Binder substitutions at the surface of a fungal nitroreductase-domain protein

The binder covers a surface of helices and adjoining loops on its target, a nitroreductase domain-containing protein from leotiomyceta. All structures here, and all gains, losses and ties in binding, are computed estimates rather than measurements.

Target sequence: MSTLQTFQASMLQRRTVYNLQGNSPISNAEIQDIIRHALLHVPSSFNSQSTRIVLLVGHEHAALWDIVKDVLSGIVPGQAFATTEKKLESFQRAYGTILFFEDQSTIRDYQNRFPLYADRFPVWASESSGMHQYAIWTALACQDLGANLQHYNPLIDDLVTARWNLPQDWKLAAQMVIGTPTRPPGVKTFQPLEERFRTYGEIL

Starting binder: MFFFSDYDDDEGPLGDFLDFLEYLIEERGGGIVDEDSPEFKIFMELAKAAAEIISRTKDIELAKDLYQLVLDAFEALKKLQQ

Folding the sequences together gives this model.
């Protein structure tokens, strides 16, 4: 296969997978190497490298989902919480969770250095965070590790920061649940490409 | 419409809020609610506004109050349509 065909096969293989079990086909060291590779090679505006990542495994992964359950149990009223609790327990039964943050001190430093772009750096940091998430997700899928992406931030931010004694300037962007898939992903549907893509400059 | 789950991506507390709305409509609505009615459309705009705030806030008590607001509004809609 060509380099392009290999890359496109990897894009096809990456899917949201919710049915995950509490093991991994690769070691923690291999997961860490995937994360390091992304931190080194995913681009950022002005090469700011503002993304920060925490990998939670074992009882620390379980502790995260206890935090989320505690928060949501106080929010979702009555019997409606039963559905939420079941979902959160399924994430807790997975192998681990990758937390994605953007370092606000780095972003402020770039805002101060380039004040004409000050309101752009947070948006560009978010775009870089998405590129890190996609790259890691795709690399994990290539190693048969399933994942899904969650956004319980900012409701959980203060508790997460306190639990792992993280810098206050690390703003939580996402939580990626990882584990060995137990079921295929759901059916994916597509909007028409002609509504999403145009070419200009072709002759005749 | 803004509450469809994306089978490829899931939005944390937005997903839980959408499950809550489904619970209201299916379990507490009991087939009484006319989803084509102007009253239901107004309710869905309220629910949309609540979802926007819930997905962005650090204030757990505000999120709780918004869930309760949507519940109370749905119960009022049911009484109106009975």
């Amino acid at each position: 296969m060509s380099t392009l065909q290999t890359f496109q096969a990897s894009m096809l293989q990456r899917r949201t997978v919710y049915n995950l079990q509490g093991n991994s086909p690769i070691s923690n060291a291999e997961i860490q190497d995937i994360i390091r590779h992304a931190l080194l090679h995913v681009p950022s505006s002005f090469n700011s490298q503002s993304t920060r990542i925490v990998l939670l495994v074992g009882h620390e992964h379980a502790a995260l989902w206890d935090i989320v359950k505690d928060v949501l149990s106080g929010i979702v009223p009555g019997q409606a919480f039963a559905t939420t609790e079941k979902k959160l327990e399924s994430f807790q039964r997975a192998y681990g969770t990758i937390l994605f943050f953007e370092d606000q001190s780095t972003i402020r430093d770039y805002q101060n250095r380039f004040p004409l772009y000050a309101d752009r750096f947070p948006v560009w940091a978010s775009e870089s965070s998405g590129m890190h998430q996609y790259a890691i997700w795709t690399a994990l899928a290539c190693q048969d590790l399933g994942a899904n992406l969650q956004h319980y931030n900012p409701l959980i931010d203060d508790l997460v920061t306190a639990r792992w004694n993280l810098p206050q300037d690390w703003k939580l962007a996402a939580q990626m649940v990882i584990g060995t898939p137990t079921r295929p992903p759901g059916v994916k549907t597509f909007q028409p490409l002609e509504e999403r893509f145009r070419t200009y400059g072709e002759i005749l | 419409m803004f509450f469809f789950s994306d089978y490829d991506d899931d939005e944390g507390p937005l997903g839980d809020f959408l499950d809550f709305l489904e619970y209201l409509i299916e379990e507490r609505g009991g087939g009484i609610v006319d989803e084509d009615s102007p009253e239901f459309k107004i309710f869905m705009e309220l629910a949309k506004a609540a979802a926007e705030i819930i997905s962005r806030t650090k204030d757990i008590e505000l999120a709780k109050d918004l869930y309760q607001l949507v519940l109370d509004a749905f119960e009022a809609l049911k009484k109106l349509q009975q």

At the start, the binder's first helix lies against target P77, A80, T83, T84, Y152 and L155, with binder D16 and D19 forming salt bridges to target K87. Its third helix covers target V71 and I75 to P77. Each variant is built on the best design so far, called the parent, and compared with it.

1. The complex with the binder bearing D6N/P13N is predicted to be tighter than the starting one. N6, in the N-terminal loop, grazes target H151, while position 13 in the first helix leaves target Y152 and L155 for Y18. The binder shifts, and its Y7 gains a backbone hydrogen bond to target T16 and packing on W137 and L149. This new anchorage may explain the gain, and both substitutions carry forward.

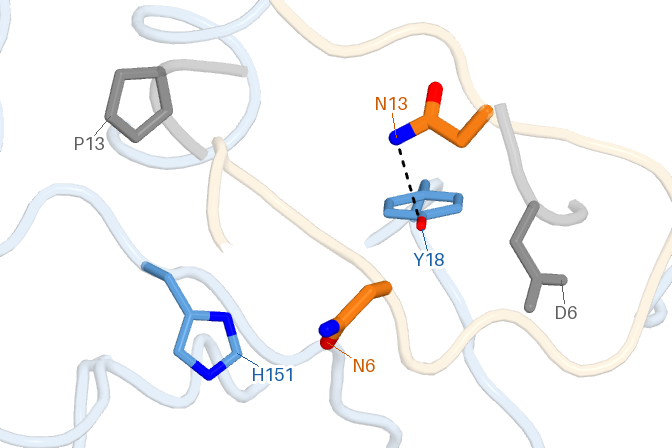
D6N/P13N near target Y18 and H151, with the old binder laid onto the new pose, old side chains gray, new ones orange and target residues blue. The close-ups each come from a single predicted structure, whose polar contacts are dashed; some don't hold up in repeat predictions, and the text doesn't count them.

2. Basically, F4T/S5V/Y23M/D59K pushes predicted binding downward. T4 in the loop adds a hydrogen bond to target Q150, and the other three positions change little. However, the pose moves, and binder Y7 and D9 lose their links to target T16 and R14. Binder D8 takes over those partners but releases target Y18, apparently an unfavorable trade.

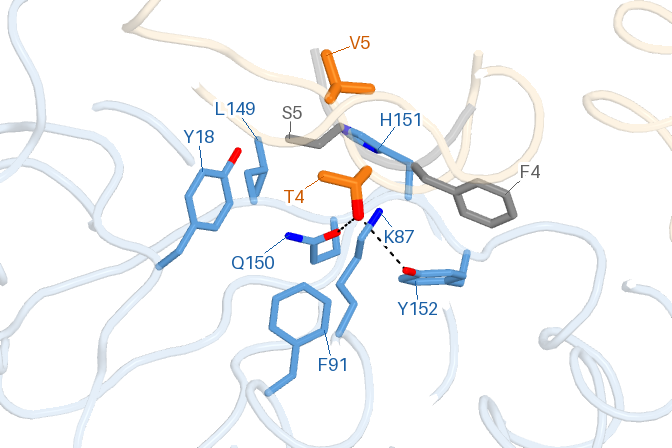
F4T/S5V beside target Y18 and L149 to Y152.

3. The Y23F/S55V/R56I/Y67F variant's modelled grip is looser than the parent's. Both phenylalanines keep the tyrosines' packing, and positions 55 and 56 in the second helix remain peripheral. These local contacts do not explain the decline, though elsewhere binder Y7 loses hold of target T16, W137 and L149.

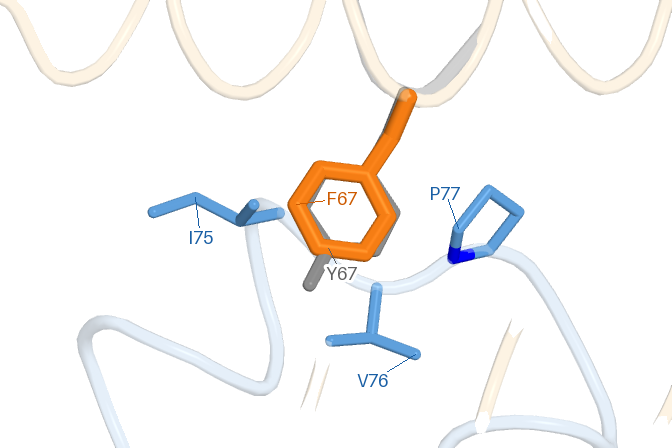
Y67F against target I75, V76 and P77.

4. In the calculations, E11T/D19Y hurts binding. T11 gives the loop hydrogen bonds to target L149, Q150 and H151. In the first helix, Y19 still packs on target T83 but has no charge to pair with K87. That lost salt bridge, and the displacement of binder Y7 in a shifted pose, may outweigh the new bonds.

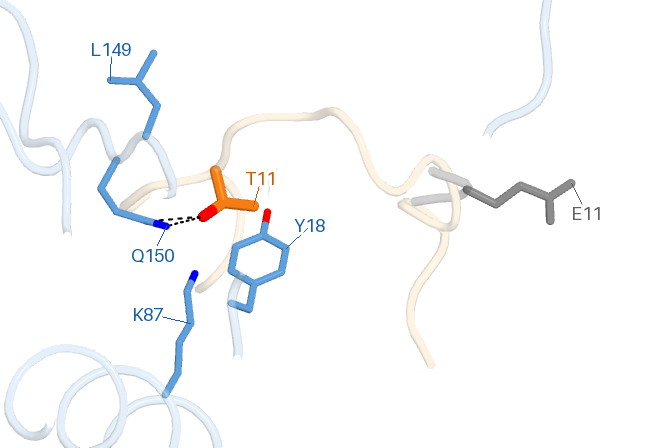
E11T near target Y18, K87, L149 and Q150, with the old binder laid onto the new pose.

5. With F2M/D8T/E11A/K58R, the complex is expected to be looser than with the parent. R58 preserves the lysine's salt bridge to target D158, and M2 and A11 contribute little contact. T8 keeps only a backbone hydrogen bond to target Y18, while binder Y7 loses target T16 and W137. A less secure loop is a plausible cause.

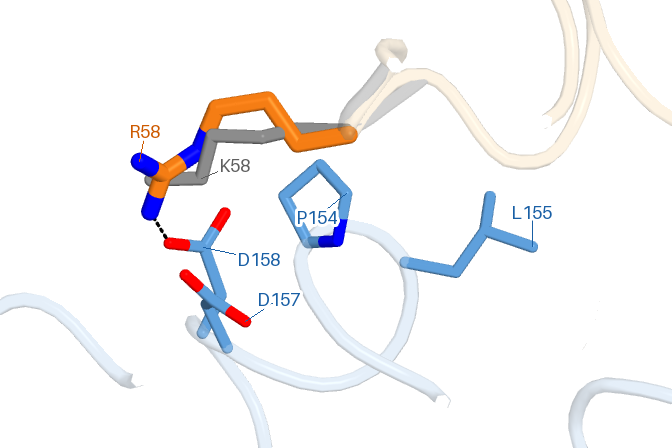
K58R beside target P154, L155, D157 and D158.

6. D9N/R56Y sends predicted binding downward. In the parent, loop residue D9 forms salt bridges with target R14, R15 and K188. Neutral N9 can only hydrogen-bond, here to target T16 and Y18, and Y56 stays marginal. Binder D8 reaches target R14 as the pose shifts, but Y7 loses its anchorage. The result suggests that this basic patch favors a well-placed carboxylate.

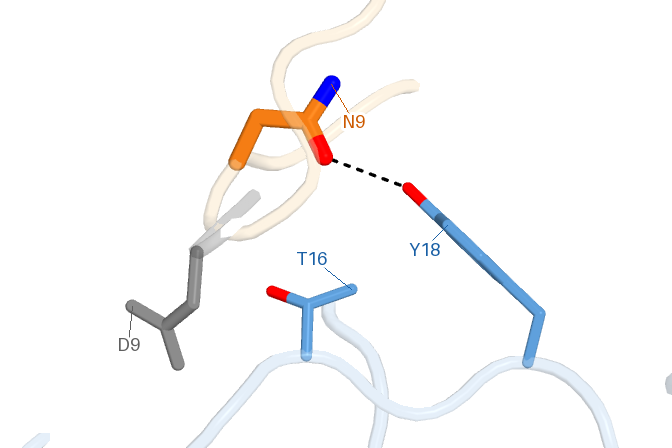
D9N near target T16 and Y18, with the old binder laid onto the new pose.

7. The I54N/Q68R variant's predicted grip is far looser than before. The old residues, in the second and third helices, only brush target L155 and P77, and the new ones make no lasting contact. The pose changes and binder Y7 loses its anchorage. Such small local changes hardly explain so large a drop, although replacing isoleucine with polar asparagine might disturb the binder's own helix packing.

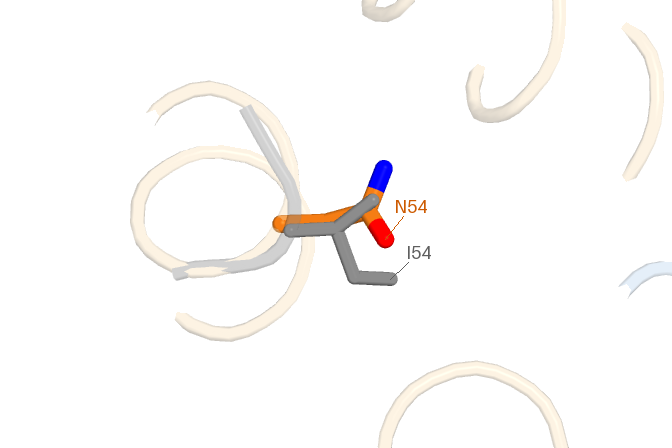
I54N, with no target residue close enough to be drawn.

8. When evaluated, F2S/D16V helps predicted binding. Position 2 remains off the interface. V16 in the first helix gives up the aspartate's salt bridge to target K87 and hydrogen bond to Y152, and packs on target L72 and T84. The binder resettles, losing some loop contacts, while its N13 now hydrogen-bonds to the backbone of target H151, Y152 and N153. Nonpolar packing and this closer fit probably repay the lost charge. This variant becomes the parent.

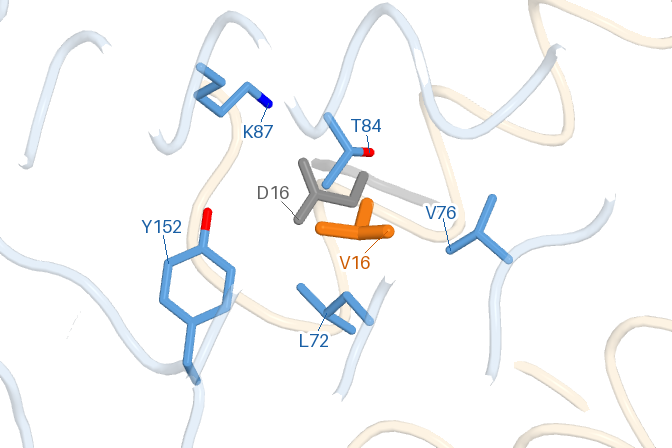
D16V among target L72, V76, T84, K87 and Y152.

9. The complex bearing D10Y/E11T/N13T/V16T is computed to be looser than the parent's. Y10 packs on target L149 and H151, and T11 again hydrogen-bonds to that stretch. But T13 loses the bond to target N153 and the packing on Y152 and L155, while the more polar T16 on the binder no longer packs on target L72. Extra loop contacts seem not to offset a poorer seat for the first helix.

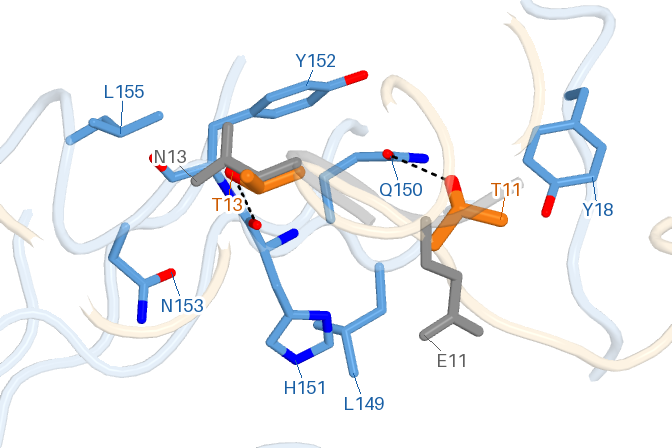
N13T/E11T along target L149 to N153, with Y18 and L155 nearby.

10. N13Y/F20M drives predicted binding sharply downward. Y13 packs on target L72 and L155 and keeps its backbone bond to H151, but the asparagine's bonds to target Y152 and N153 disappear. M20 makes no stable contact where the phenylalanine ring lay on target P77 and A80. Either loss in the first helix could be responsible.

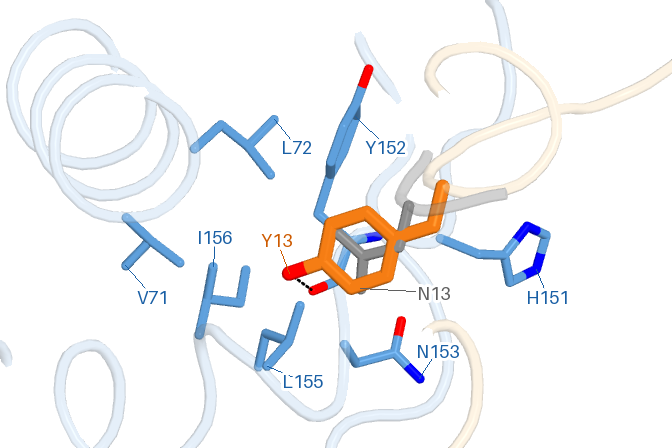
N13Y among target V71, L72, H151 to N153 and L155.

11. The Y7D/D9F/D10G/I60L variant's modelled grip is tighter than before. D7 replaces a tyrosine that no longer held the target, forming salt bridges with target R14 and K188 and hydrogen bonds with T16. F9 trades a hydrogen bond to target Y18 for packing on W137, L149 and H151. G10, perhaps through glycine's flexibility, makes backbone bonds to target L149 and H151. In the third helix, position 60 moves from target V71 and I75 to L155. The loop now seems well matched to both the basic and nonpolar patches, and all four substitutions carry forward.

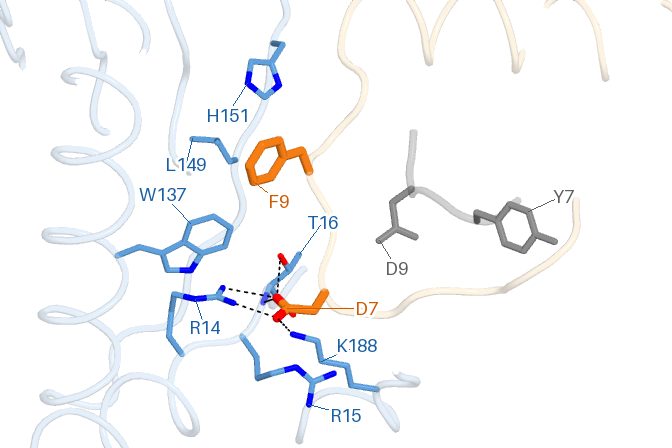
Y7D/D9F near target R14, R15, T16, K188, W137, L149 and H151, with the old binder laid onto the new pose.

12. In the calculations, D7Y/F20I/T57I/K64L hurts binding severely. The variant cannot be placed reliably on the target, so its contacts are unknown. It removes the carboxylate facing target R14 and K188 and the ring on target P77 and A80, both plausible causes. It also alters K64, which lay on target I75, and peripheral T57.

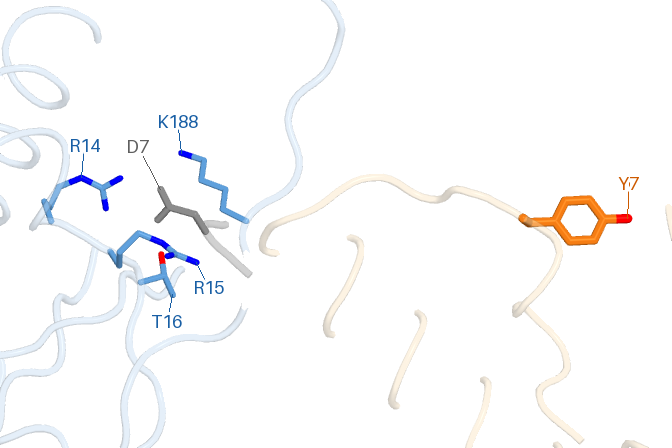
D7Y near target R14, R15, T16 and K188, with the variant laid onto the parent's pose.

13. The complex bearing D8H/F9M/Y67F/L71I is predicted to be looser than the parent's. F67 and I71 retain the third helix's contacts. In the loop, H8 loses the hydrogen bond to target Y18, and M9 reaches target L149 but not W137 or H151. Binder V16 also leaves target L72. Flexible methionine may fill the site less well than a flat ring.

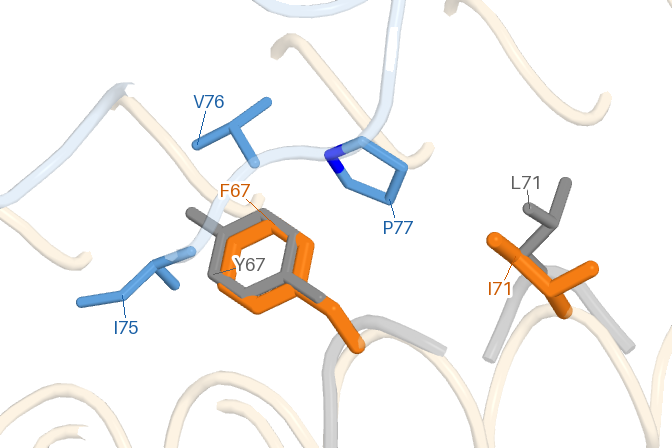
Y67F/L71I beside target I75, V76 and P77.

14. Basically, D8F/F9L pushes computed binding downward. F8 keeps the backbone bond to target T16 but loses the bond to Y18. L9 packs on target W137 and L149 yet misses H151. This again suggests a preference for aspartate followed by phenylalanine, without separating their contributions.

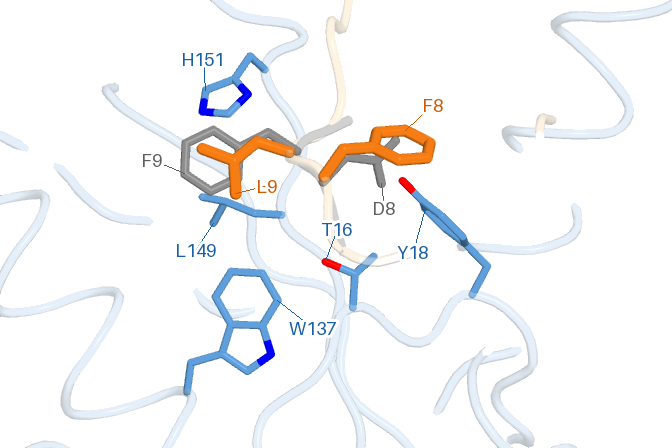
D8F/F9L near target T16, Y18, W137, L149 and H151.

15. The S5N/L71E variant's predicted grip is about the same as before. Position 5 in the loop stays clear of the target, and E71 packs on target P77 as leucine did, perhaps through the nonpolar part of its side chain. The parent is retained.

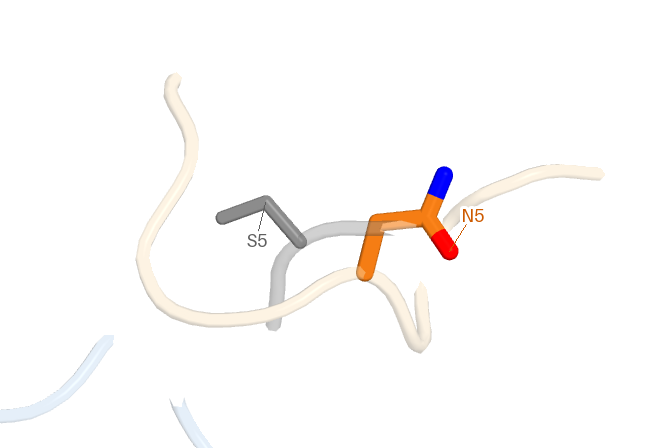
S5N, with no target residue close enough to be drawn.

The best design is variant 11, which combines D6N/P13N, F2S/D16V and Y7D/D9F/D10G/I60L. It is predicted to bind far better than the starting binder, with a confidently modelled interface.

Final binder: MSFFSNDDFGEGNLGVFLDFLEYLIEERGGGIVDEDSPEFKIFMELAKAAAEIISRTKDLELAKDLYQLVLDAFEALKKLQQ

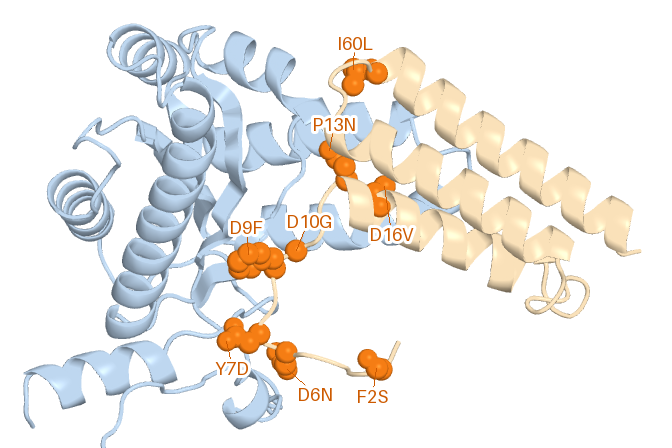
The final complex, with the target pale blue, the binder pale orange and side chains that differ from the start as orange spheres.

Because substitutions were always tried together, preferences at single positions are inferences. In the binder's loop, the predictions favor aspartate at 7 for target R14 and K188, aspartate at 8 for target Y18, phenylalanine at 9 for target W137, L149 and H151, and glycine at 10 against target L149.

In the first helix, they favor asparagine at 13 for the backbone of target H151 to N153, a small nonpolar residue at 16 for target L72 and T84, an acid at 19 for target K87, and phenylalanine at 20 for target P77 and A80. Binder Y23 on target Q79 and A80, K58 paired with target D158, L60 on target L155, and A63, K64 and Y67 around target I75 complete the main interface, while positions 5 and 71 appear tolerant.

The predictions argue against leaving the basic patch without a carboxylate, replacing the rings at binder positions 9 and 20, or adding loop hydrogen bonds at the expense of the first helix's contacts. They also advise caution at positions such as 54 and 68, which may matter despite having little contact with the target.